Client: The site on this DUF4406 domain-containing protein mixes hydrophobic loop residues with charged side chains and exposed backbone. How can an 81-residue minibinder cover the greasy parts while satisfying the polar ones?

The target is: MSRLYVSGPVTGRDNRNLDAFQSAQRALVDAGHTAIIPHQIVPLSATHEKAMRACINDLTWWMGGFAYDGVALLEGWEASDGACLERAVAVACGIPCKTVGEWLEEVRDDRGDGAVAPQLLPS

The starting binder is: MSEKEEMIDGFIKKAVLFEIYPKLLKSDSEEKFKEYFEEIYRKVDEEFGLEKFSEKEREKVRKRIEKHLKEAREIVKELRQ

Consultant: Every structure and binding outcome here is predicted, with nothing measured. The binder's first helix supplies most contacts, its second touches target M63, and its third reaches target L18, Q22 and Q40. Each round changes the baseline, the best binder so far.

Client: Is I75V a stronger binder than the start, or a weaker one?

Consultant: Neither; predicted binding is equivalent, so the baseline stays. In the third helix, isoleucine rests against target Q40, while the shorter valine only grazes target H39 and Q40. Binder F11 gains contact with target W61, without net benefit.

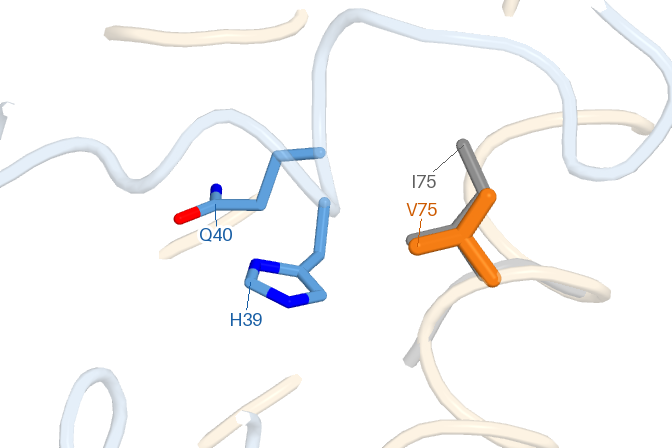
I75V near target H39 and Q40, with the old side chain gray, the new orange and target residues blue. Dashes in these pictures mark polar contacts in a single prediction; the description keeps to bonds found in a majority of the models.

Client: I'm worried L17M might wreck binding. Should I be?

Consultant: Binding is predicted to worsen, yes. This first-helix position keeps target I36 but trades target Q40 for I41, and binder Y21 loses its hydrogen bond to target Q40's backbone. Branched leucine may fit better than flexible methionine.

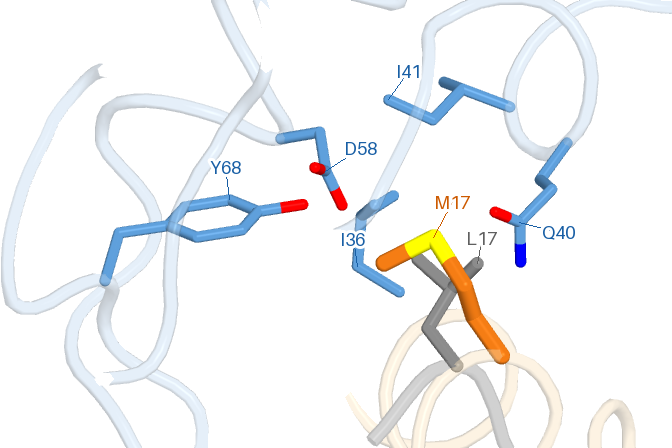
L17M near target I36, Q40 and I41.

Client: Does I75N retain less affinity than the baseline?

Consultant: No, it is predicted to hold more, and becomes the baseline. Asparagine replaces packing against target Q40 with a hydrogen bond to target H39's backbone. Binder F11 also reaches target W61, but it does so with valine too, making the amide's bond the likelier explanation.

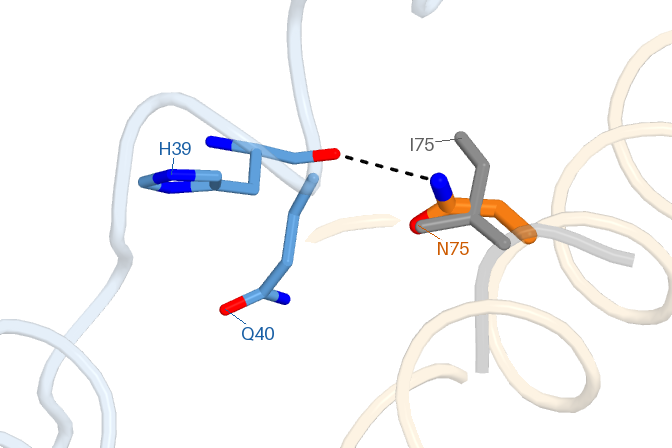
I75N near target H39 and Q40.

Client: Does F18E/Y21V/E47N leave affinity intact?

Consultant: No, predicted affinity drops sharply, and no reliable bound arrangement emerges. In the baseline, binder F18 nestles among target R3, I36, F66, A67 and Y68, while binder Y21 meets target Q40 and second-helix E47 meets target M63. Putting charge into that largely hydrophobic cluster is a plausible cause, though not isolated.

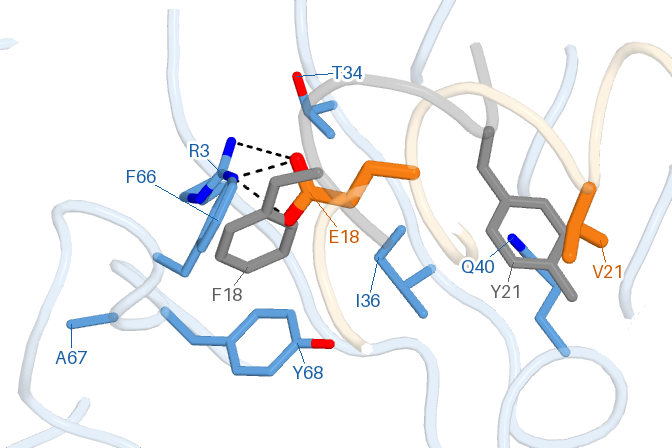
F18E/Y21V near target R3, I36, Q40 and F66.

Client: Is A15L/N75I worse at binding?

Consultant: Yes, it is modelled as worse. Leucine touches target F66 as alanine does. Restoring isoleucine gives up the bond to target H39, and binder F11 leaves target W61. Undoing the earlier gain could explain this, leaving leucine's effect unclear.

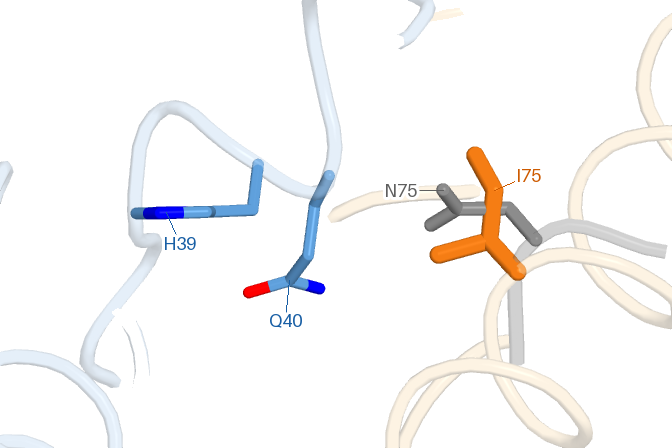
N75I near target H39 and Q40.

Client: Which describes M7I/G10Y/K43M, stronger or weaker?

Consultant: Much weaker, by prediction. Binder position 7 stays against target M63, and position 43 still skims target F66. Where glycine hardly reaches target W61, tyrosine packs against it and hydrogen-bonds to target D58, while binder E19 loses target F66. These contacts don't readily explain so large a loss.

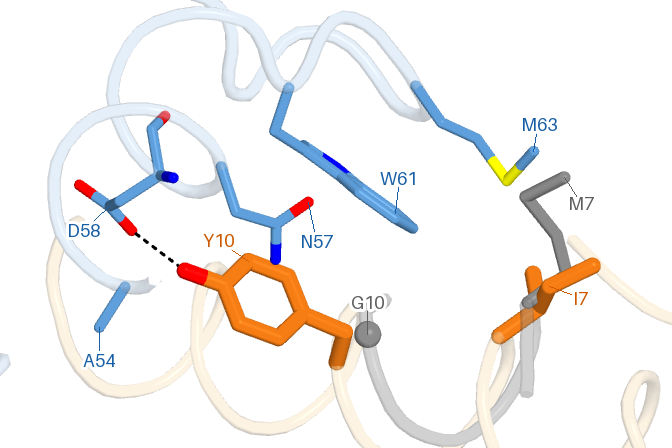
M7I/G10Y near target D58, W61 and M63.

Client: Should I worry that F18Y/N75T might wreck binding?

Consultant: Yes, binding is predicted to worsen greatly. Tyrosine bonds to target F66's backbone but loses target I36 and A67. Threonine lacks asparagine's bond to target H39, and binder E19 slips off target F66. One new hydrogen bond apparently cannot cover these losses.

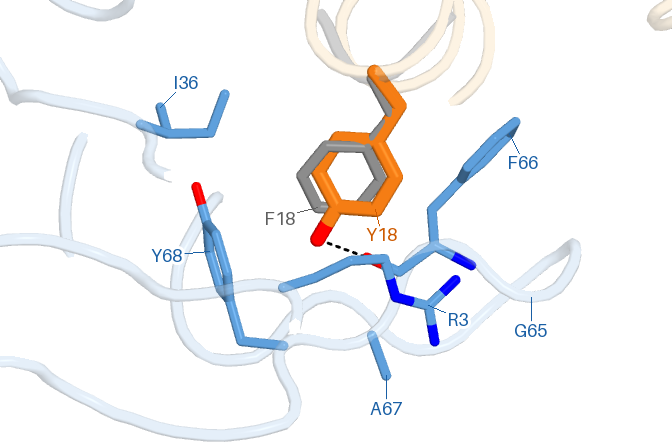
F18Y near target R3, I36, F66 and Y68.

Client: Does K14I/A15E retain less affinity?

Consultant: Yes, far less is expected, with no dependable placement on the target. Binder K14 normally forms a salt bridge with target D58 and bonds to the backbones of target D58 and F66. Isoleucine's side chain can do neither, and glutamate would put charge where alanine meets target F66. Either could hurt.

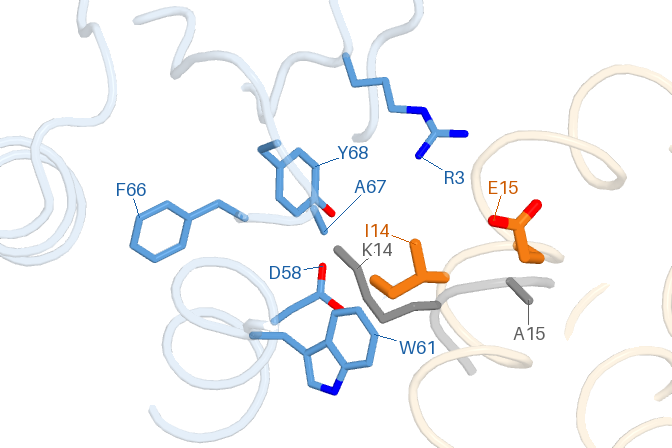
K14I/A15E near target D58, W61 and F66.

Client: Does M7V/K13F/L25Q leave affinity intact?

Consultant: Predicted affinity actually increases, making this the baseline. Valine keeps contact with target M63, phenylalanine packs against target I41 where lysine bonds to its backbone, and position 25 has no lasting target contact either way. Hydrophobic burial at 13 may help, but no single change can take credit.

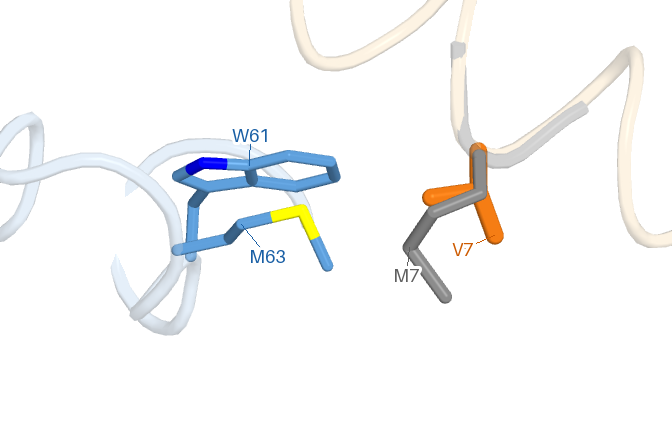
M7V near target W61 and M63.

Client: Is F13M/E47L/F48L worse at binding?

Consultant: Yes, computed binding is worse. Position 13 moves from target I41 to D58, and neither leucine maintains the second helix's contact around target M63. Losing aromatic packing in two places is a reasonable suspect.

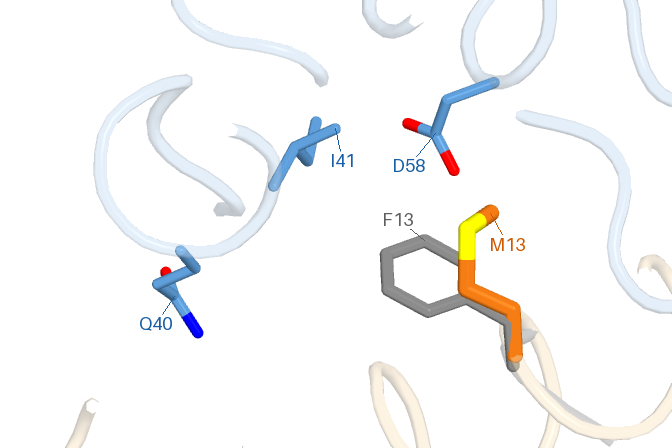
F13M near target Q40, I41 and D58.

Client: Is V7I/E47I/E78H stronger or weaker?

Consultant: Weaker, in the predictions. Position 7 still meets target M63, but position 47 loses its faint touch on target M63 and G64, and third-helix position 78 leaves target L44. Those peripheral losses may add up.

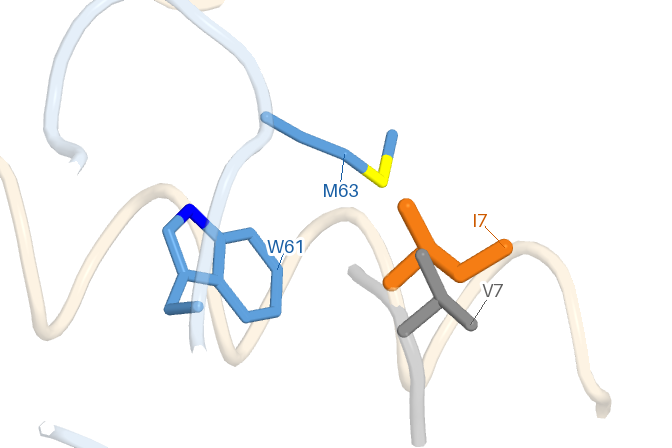
V7I near target W61 and M63.

Client: I'm worried about F11S/K14F/F18Y. Should I be?

Consultant: Yes, predicted binding is far worse, and the binder finds no convincing position. The changes remove the ring lying against target G64 and F66, remove the charge paired with target D58, and add a hydroxyl near target I36. Their individual costs cannot be separated.

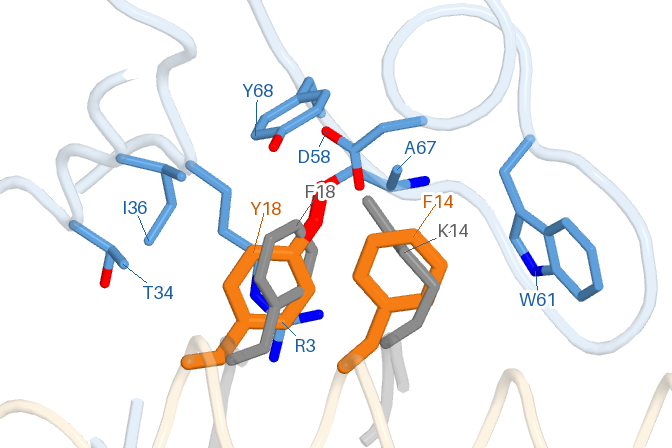
K14F/F18Y near target I36, D58, W61 and Y68.

Client: Does F13L/K14F retain less affinity?

Consultant: Yes, much less is predicted. Leucine loses target I41, and binder L17 loses target Q40. The new phenylalanine lies against target D58, W61, A67 and Y68 without lysine's salt bridge or hydrogen bonds. Covering an aspartate without a polar partner is probably costly.

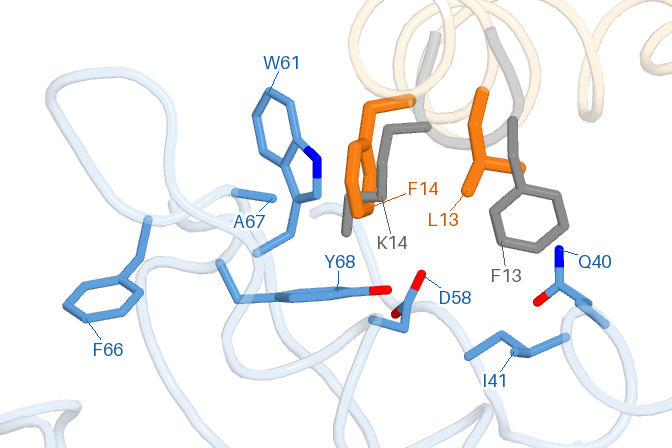
F13L/K14F near target I41, D58 and W61.

Client: Does K14E/F18E/E78Q leave affinity intact?

Consultant: No, computed affinity falls steeply, with no trustworthy complex. Glutamate at 14 would likely repel target D58, and at 18 it replaces the ring against target I36 and F66. Whether glutamine keeps position 78's contact with target L44 is unknown.

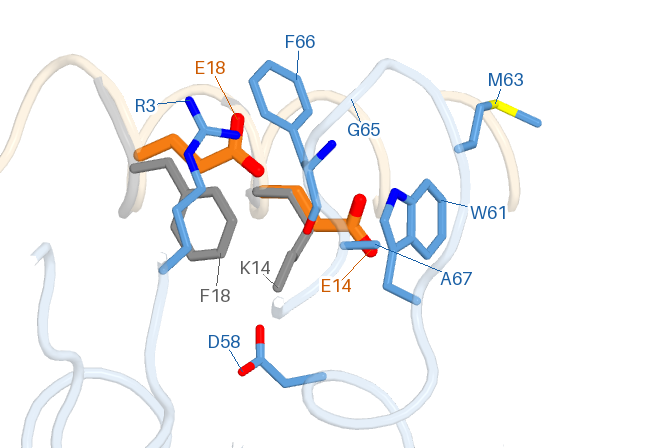
K14E/F18E laid onto the baseline's pose, near target R3, D58 and F66.

Client: Is G10L/A15D/E47R worse at binding?

Consultant: Yes, far worse as modelled. Leucine gains packing against target W61, binder L17 gains target I41, and arginine, like glutamate, only brushes target M63 and G64. However, aspartate replaces alanine against target F66, which binder E19 no longer touches. Charge beside that ring, or bulk at position 10, may be responsible.

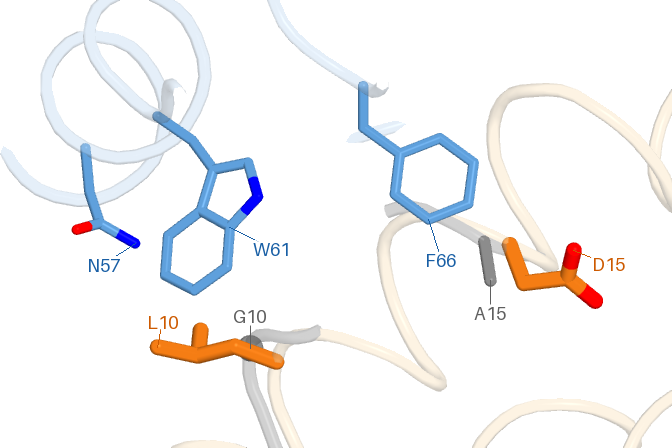
G10L/A15D near target N57, W61 and F66.

Client: Is F11I/E78F a stronger binder or a weaker one?

Consultant: A weaker one is predicted. Position 11 keeps target G64 and F66, and position 78 keeps target L44. Binder L17 and K43 even gain target I41 and F66, respectively, so the contacts don't explain the decline.

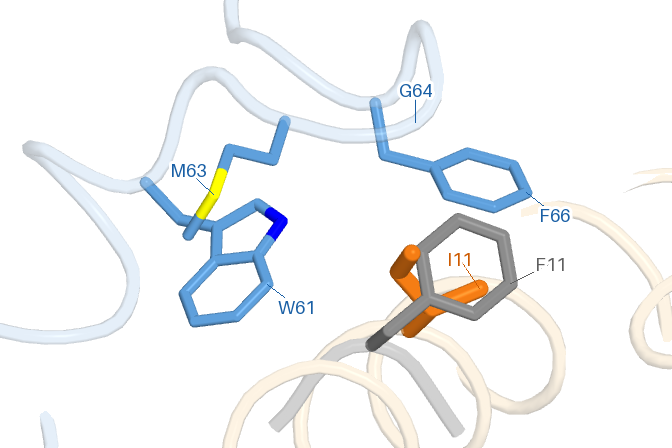
F11I near target G64 and F66.

Client: Should I worry that V7M/E47Y might wreck binding?

Consultant: No, it is predicted to enhance binding, and becomes the baseline. Methionine, like valine, contacts target M63, while tyrosine settles against target M63 and G64, which glutamate scarcely reaches. A broad ring may cover this loop better, though the restored methionine could contribute.

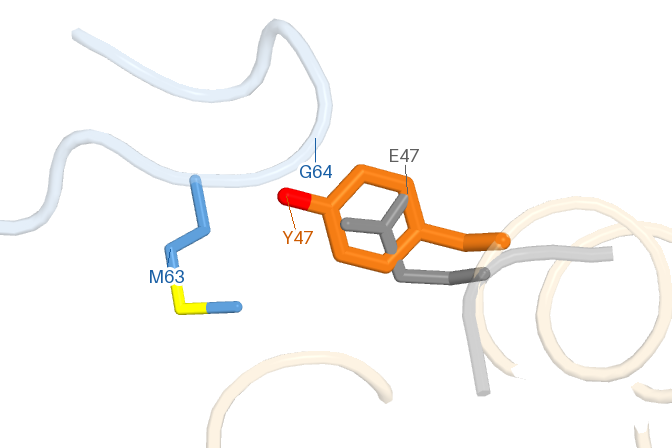
E47Y near target M63 and G64.

Client: Which design is best overall?

Consultant: This one, carrying K13F/L25Q/E47Y/I75N, is predicted to bind far better than the start: MSEKEEMIDGFIFKAVLFEIYPKLQKSDSEEKFKEYFEEIYRKVDEYFGLEKFSEKEREKVRKRIEKHLKEARENVKELRQ

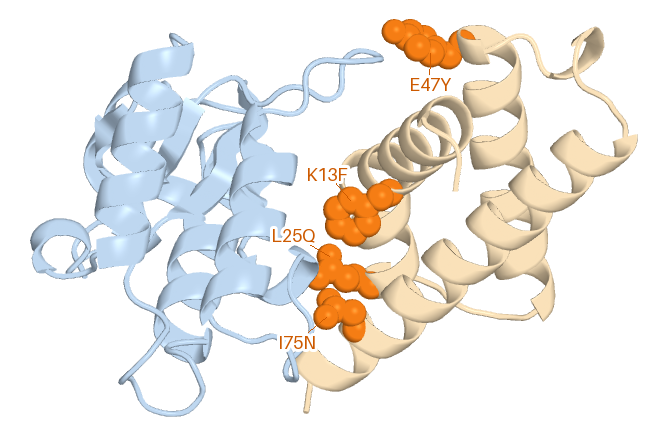
The final complex, with the target pale blue, the binder pale orange and side chains differing from the start as orange spheres.

Client: So what does this target want from a binder?

Consultant: The predictions favor a first helix with lysine at 14, pairing with target D58 and nearby backbone, and phenylalanines at 11 and 18 around target F66. They also favor aromatic rings at binder 13, against target I41, and at binder 47 and 48, against target M63. Those preferences come from combined changes. Single changes support leucine over methionine at binder 17, and asparagine at binder 75 to reach target H39's backbone.

The predictions disfavor variants that remove the lysine at 14, put glutamate or tyrosine at 18, place an acid at 15 or replace glycine 10 with something bulky. Avoid adding packing at the expense of the target's polar partners.